User: Two sequences to start with. The target is the ribonuclease P protein component from an alphaproteobacterium, possibly one domain of it: MPARPPRLKQRREFQRVAAKGQRAARPGLVLQALPAPGQPLRVGFTTTKKLGNAVTRNRARRRLREAARLLLGDGRTAGFNLVLIGRDATATRDFETLLGDLRGALRQAGVSPAQRVAEPVR
The binder is a nanobody, numbered straight along its chain rather than by an antibody scheme: QVKLQESGGGLVQPGGSLRLSCASSVPSNYTNGMGWYRQAPGKQRELVAGIFGRIMRYYADSVKGRFTISRDDAKNTVFLQMNSLTTEDTAVYYCNAQLYVGGKDRQYWGQGTQVTVSS

Here is the predicted structure of the unmutated complex.
Amino acid sequence: MPARPPRLKQRREFQRVAAKGQRAARPGLVLQALPAPGQPLRVGFTTTKKLGNAVTRNRARRRLREAARLLLGDGRTAGFNLVLIGRDATATRDFETLLGDLRGALRQAGVSPAQRVAEPVR
Amino acid sequence: QVKLQESGGGLVQPGGSLRLSCASSVPSNYTNGMGWYRQAPGKQRELVAGIFGRIMRYYADSVKGRFTISRDDAKNTVFLQMNSLTTEDTAVYYCNAQLYVGGKDRQYWGQGTQVTVSS
């Protein structure tokens, strides 16, 4: 099973990614991606305060976390700080369509899983 | 075996130019990123420029406008064009790649190439 990606938690880190990262907007989310050379992948999740009430915002973040787990949880992606931002549709959009939005946003931002290098014999 | 081989270093006068090359034994789609670090005597190794993912480029503030990173995917080679060099650019320059190998995210380093800017 894919593991949860490590979390981006500090406000300063969210601010840096927002200021300097590559941005890709889709109907179900906005992706911000900033290189973090030599570091593991870290993923932050947020919504705007304009996005409904607390229940709606929590559902949006939960759905984004699950989408990130499914698409980024195999360990092949590293060296980025990512922020996924919930939009109006995030809480209610068909989940397979939300996955497609994230996949498209990742491709647009140039964040693709690296191909595996064959393990050394010996 | 992942291998990185730098070339193109040397001695150059202030204001001059050099082009560093880093040949990689793996294609760019195997990497999460490739870049150039440098280390001057008595200082910590610092990231100078990099290409991360497919399209994102980074430059340290000290080299913006003077250095350009590029990549030739057909040759699996990353280049650093260094213009308007000053004595403060004197350092060993290392190529780095971040790859997923043996189930882990790993970093690989070249041997380094010396760049010396001196009158």
Where does the nanobody sit, and how solid is the picture?

Reply: The target is the protein partner of the RNA that trims the 5' ends of precursor tRNAs. The nanobody's CDR2 reaches a greasy patch formed by the target's Pro35, Pro37 and Phe80, with binder Phe52 and Met56 packed there. CDR3 runs along the target's loops at Gly38–Gln39 and Gly75–Ala78, and CDR1 lies near Ala78 and the tail around Gln115–Val117. The structures and the effects on binding are all computed: plausible, but predictions and not measurements.

User: Start in CDR2 with I55F. What does the isoleucine do, and what does the mutant do?

Reply: Ile55 packs on the target's Ala109 and Gly110. The mutant ranks worse than the starting design, which stays the best design so far. Phe55 rests on the same two residues, so the contacts don't explain the drop; perhaps the larger ring simply fits less well beside such small neighbors.

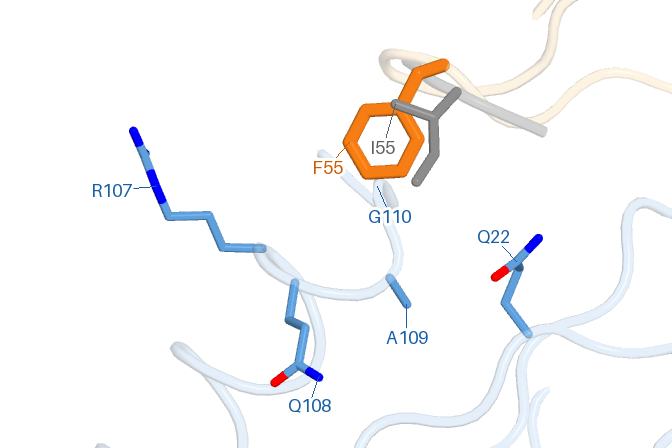
Close-up of I55F, with the old side chain in gray, the new one in orange and the target's Gln22, Arg107, Gln108, Ala109 and Gly110 in blue. Each close-up shows one of several predicted models, with close polar atoms joined by dashes; some don't hold up in repeat predictions, and the text doesn't count them.

User: Now CDR3, again on the starting design: Q98L?

Reply: Gln98 packs on the target's Gly38, and its side chain hydrogen-bonds to the backbone of Gly38 and Gln39. With leucine there, the mutant ranks far worse and is set aside. The prediction no longer settles on a reliable placement, so there are no new contacts to read. A likely reason is that leucine, similar in size but nonpolar, cannot make those hydrogen bonds.

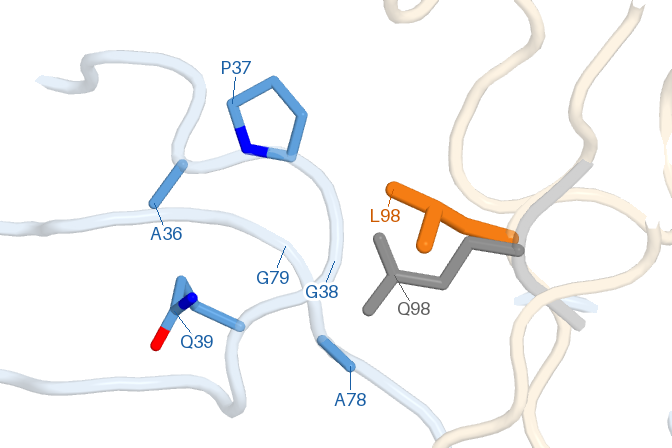
Close-up of Q98L, laid onto the earlier design's pose, with the target's Ala36, Pro37, Gly38, Gln39, Ala78 and Gly79.

User: Further along CDR3, what about D105N?

Reply: Asp105 packs on the target's Ala78. Predicted affinity is higher for this mutant, so Asn105 is carried forward. The asparagine keeps Ala78 and adds a side-chain hydrogen bond to the backbone of Gly75, while Met56 also picks up contact with Ala109. The neutral amide probably suits this stretch of loop better than a negative charge.

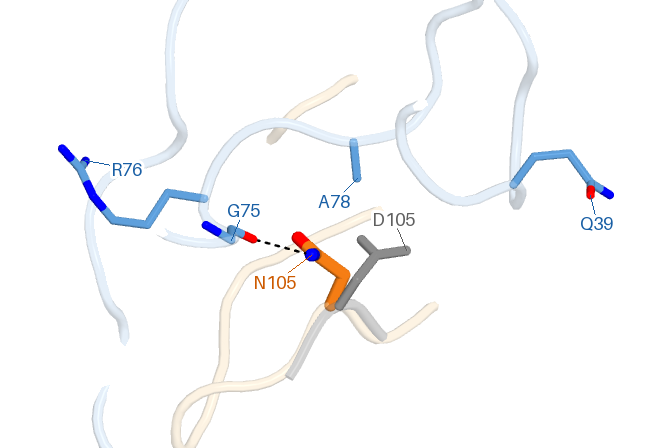
Close-up of D105N, with the target's Gln39, Gly75, Arg76 and Ala78.

User: With Asn105 in place, take F52L in CDR2.

Reply: Phe52 packs on the target's Pro35, Pro37 and Phe80. The mutant ranks far lower than the best design so far, and phenylalanine stays. Again no dependable pose emerges, so the leucine's contacts can't be described. Leucine is greasy too, which suggests that the patch needs the aromatic ring and not just any nonpolar side chain.

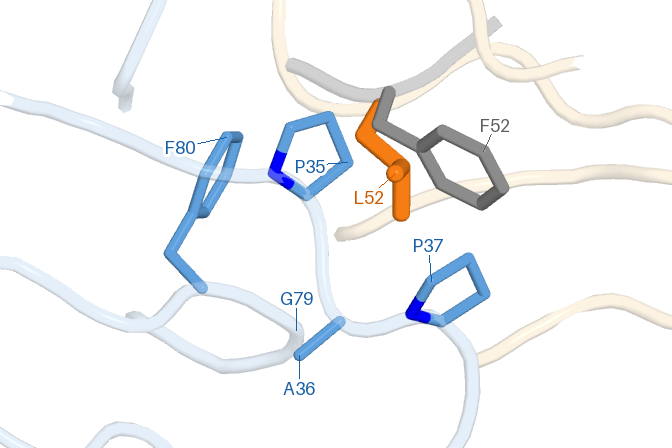
Close-up of F52L, with the target's Pro35, Ala36, Pro37, Gly79 and Phe80.

User: Position 55 again, this time paired with a neighbor: I55F/Y58K?

Reply: Ile55 still packs on the target's Ala109 and Gly110, while Tyr58, also in CDR2, has no steady contact with the target. The double mutant ranks better, and both replacements are kept. Phe55 covers the same two residues, and Lys58 now packs on Pro37, where framework Leu47 lets go. Lysine's long side chain may be what gives position 58 its reach. The credit can't be divided, though: I55F alone ranked worse, but that was before D105N, and Y58K has not been tried by itself.

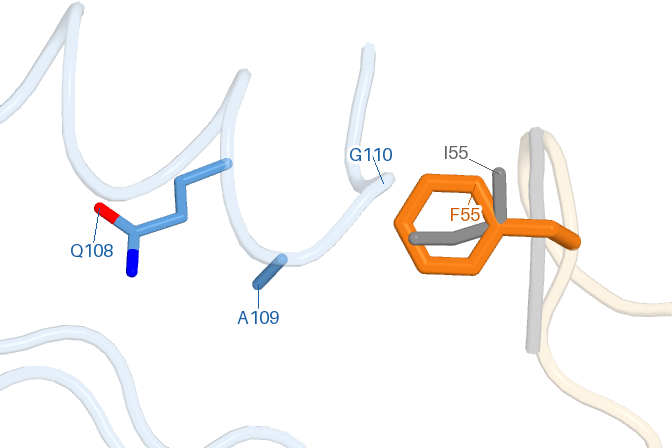
Close-up of I55F, from the I55F/Y58K mutant, with the target's Gln108, Ala109 and Gly110.

User: On to CDR1, with Y30S on that new best design.

Reply: Tyr30 packs on the target's Gln115, Arg116 and Val117. Swapping this large ring for a small hydroxyl side chain gives a mutant that ranks higher, and Ser30 is carried forward. It packs on Gln115 and hydrogen-bonds to it through both side chain and backbone. Nearby, Asn29 gives up its own backbone hydrogen bond with Gln115, and Gly102 gains one with Val117. A small polar residue probably suits the polar Gln115 better than a bulky ring does.

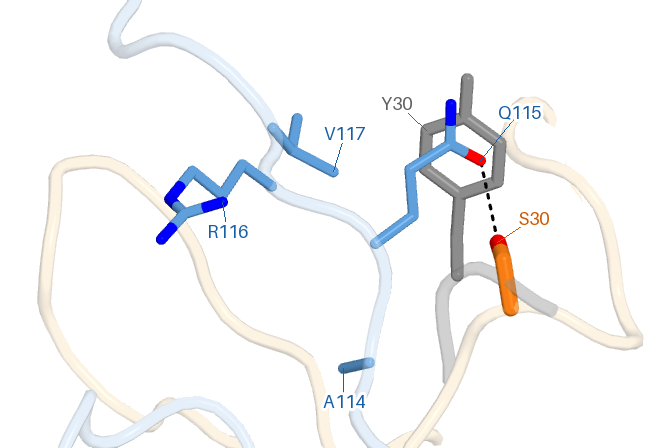
Close-up of Y30S, with the target's Ala114, Gln115, Arg116 and Val117.

User: The background has changed a good deal. Does Q98L behave differently on it?

Reply: Gln98 has kept its packing on Gly38 and its hydrogen bonds to the backbone of Gly38 and Gln39. The mutant ranks worse, so glutamine stays. This time there is a pose to inspect: Leu98 packs on the target's Ala78 instead, Gln107 loses Gly38, and hydrogen bonds from Ser30 and Gly102 disappear. The likely cause is the same as before, a nonpolar side chain where an amide is needed.

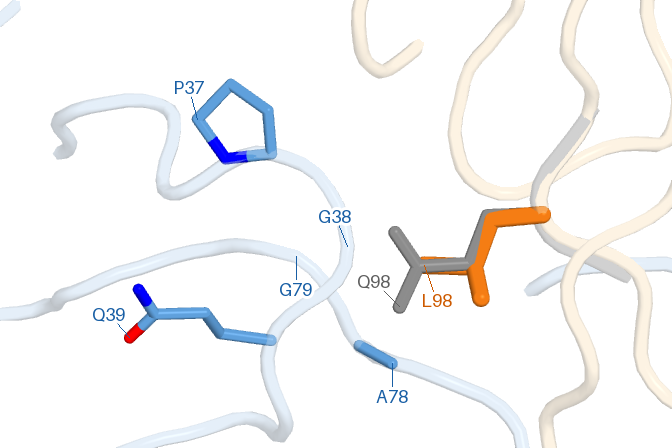
Close-up of Q98L on the later design, with the target's Pro37, Gly38, Gln39, Ala78 and Gly79.

User: And N29T, next door to Ser30?

Reply: Asn29 has no steady contact with the target in the best design so far. The mutant ranks about level with it, so the replacement is not adopted. Thr29 makes no steady contact either, which fits the flat result. A few contacts elsewhere fade, including the hydrogen bond from the Ser30 side chain, without a visible cost in the ranking.

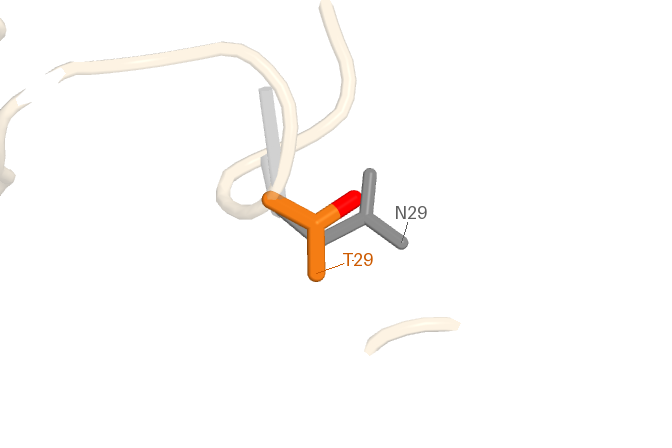
Close-up of N29T, where no target residue is close enough to be drawn.

User: Try a pair across two loops: T31I/Q98L.

Reply: Thr31, in CDR1, only grazes the target's Ala114, while Gln98 holds Gly38 and Gln39 as described. Predicted affinity is lower for the double mutant, and neither replacement is kept. Leu98 packs on Gly38 and Ala78, and Ile31 has no steady contact. Asn29 and Asn105 gain hydrogen bonds to Arg76, but Ser30 loses its hold on Gln115 entirely. Losing the amide at 98 probably matters here too, though this pair can't show what Ile31 adds.

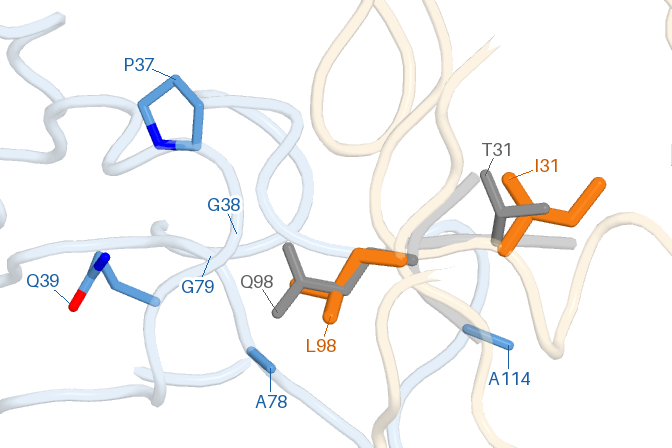
Close-up of T31I/Q98L, with the target's Pro37, Gly38, Gln39, Ala78, Gly79 and Ala114.

User: What about G102R in CDR3?

Reply: Gly102 has no side chain to offer; it meets the target through a backbone hydrogen bond with Val117. The mutant ranks lower, and glycine stays. Arg102 finds no steady contact, the hydrogen bond with Val117 is gone, and so is the salt bridge between the binder's Arg106 and the target's Glu119. Probably there is little room for a long, charged side chain here.

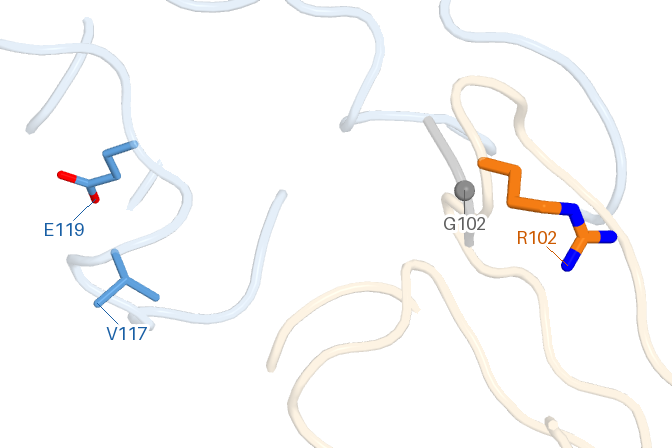
Close-up of G102R, with the target's Val117 and Glu119.

User: Then T31I alone, without the change at 98?

Reply: Thr31 makes only that faint contact with Ala114. On its own, the replacement still ranks worse than the best design so far, so threonine stays. Ile31 grazes Ala114 just as lightly. Around it, Asn29 takes up contact with Gln115 while Ser30 and Gly102 lose hydrogen bonds. The contacts at 31 itself don't explain the drop; a nonpolar side chain may simply gain nothing there.

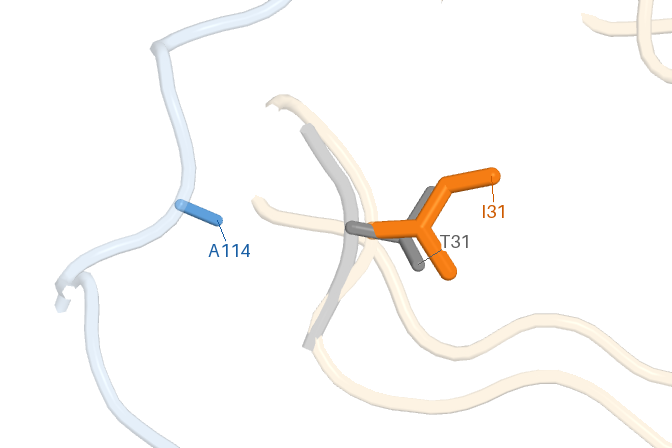
Close-up of T31I, with the target's Ala114.

User: Position 98 could also take a charge. How does Q98R do?

Reply: Gln98 is the residue whose amide bonds to the backbone of Gly38 and Gln39. The mutant ranks far lower, and glutamine remains. Arg98 packs on the target's Pro37 and makes neither of those hydrogen bonds, while Asn32 moves from Thr77 and Ala78 to Ala114. Arginine is polar, so polarity alone seems not to be enough; its size and charge probably suit this spot poorly.

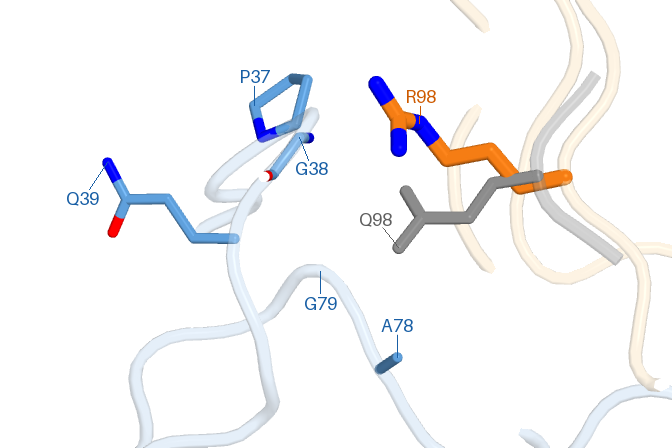
Close-up of Q98R, with the target's Pro37, Gly38, Gln39, Ala78 and Gly79.

User: What if the charge at the end of CDR3 is reversed, with R106D?

Reply: Arg106 forms a salt bridge with the target's Glu119. The mutant's ranking is about unchanged, and arginine is retained. Asp106 has no steady contact, as expected when a negative side chain faces a negative partner. Hydrogen bonds from Ser30 and Tyr100 also vanish. In these predictions the salt bridge seems to contribute little, though the contacts don't show why its loss costs nothing.

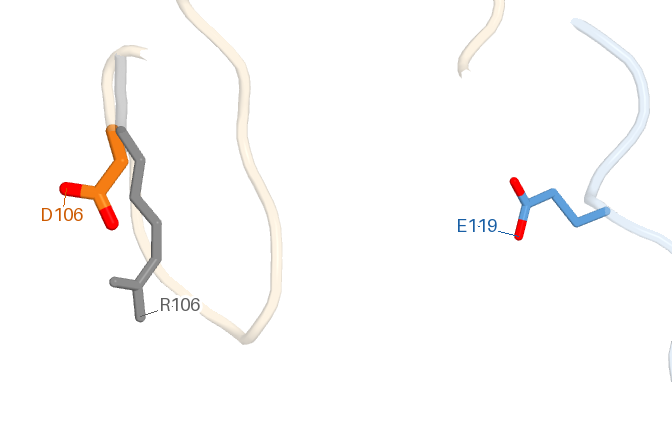
Close-up of R106D, with the target's Glu119.

User: Back to the greasy patch: F52N?

Reply: Phe52 still fills the space between Pro35, Pro37 and Phe80. The mutant ranks far worse, and phenylalanine stays. The nanobody settles in a different pose, with Asn52 packed on the target's Gln22 and hydrogen-bonded to the backbone of Arg23. A small polar side chain is probably a poor match for a nonpolar patch.

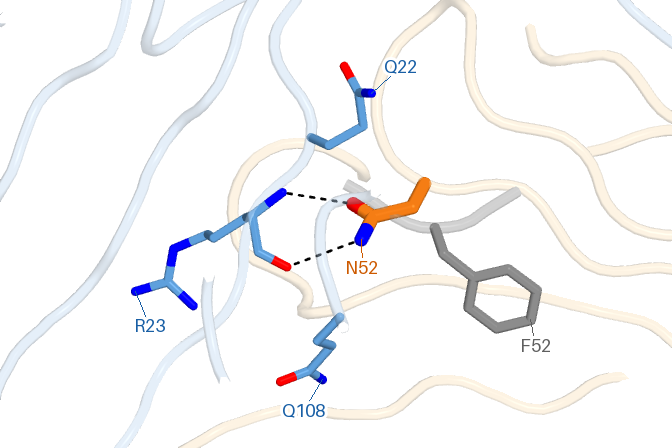
Close-up of F52N, with the old binder laid onto the new pose and the target's Gln22, Arg23 and Gln108.

User: And V101F, in the middle of CDR3?

Reply: Val101 packs on the target's Val117. With phenylalanine the mutant ranks worse, so valine stays. Phe101 leaves Val117 for Pro120, Arg54 gains Ser112, and Ser30 loses its contacts with Gln115. The ring is probably too large for the place valine occupies.

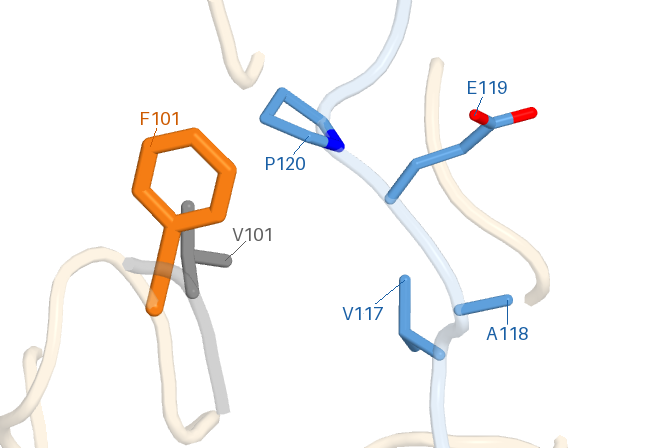
Close-up of V101F, with the target's Val117, Ala118, Glu119 and Pro120.

User: So which design stands at the end?

Reply: The one reached with Y30S, since nothing after it ranked better. It carries Y30S/I55F/Y58K/D105N and ranks far better than the starting design, with a confidently predicted interface. Its sequence: QVKLQESGGGLVQPGGSLRLSCASSVPSNSTNGMGWYRQAPGKQRELVAGIFGRFMRKYADSVKGRFTISRDDAKNTVFLQMNSLTTEDTAVYYCNAQLYVGGKNRQYWGQGTQVTVSS

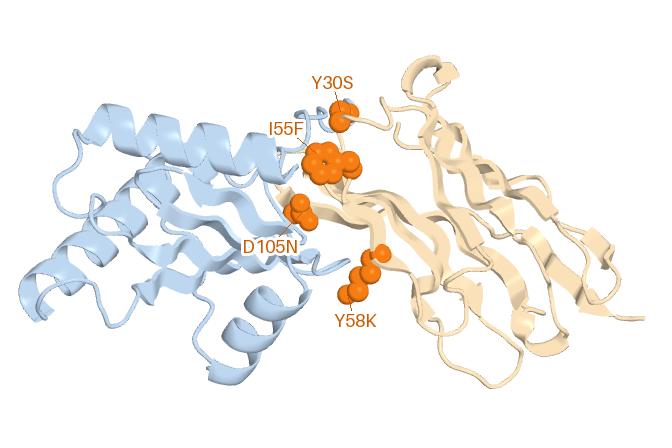
The whole final complex, with the target in pale blue, the binder in pale orange and the side chains that differ from the start as orange spheres.

User: What, then, does this target want from a binder?

Reply: The predictions favor an aromatic ring at 52 for Pro35, Pro37 and Phe80; neither leucine nor asparagine replaces it. They favor glutamine at 98, whose amide reaches the backbone of Gly38 and Gln39; avoid leucine and arginine there. Near the target's tail, a small polar residue suits position 30 beside Gln115, valine suits 101 against Val117, and glycine suits 102, where the backbone does the work. At 105, a neutral amide is favored over an acid, though in the final interface it shows only packing on Ala78. Phe55 with Lys58 is favored as a pair, with each one's share unknown. Isoleucine is best avoided at 31, while 29 and 106 tolerate the changes tried. Met56 and Tyr100 also make broad contact, but no replacement tests them.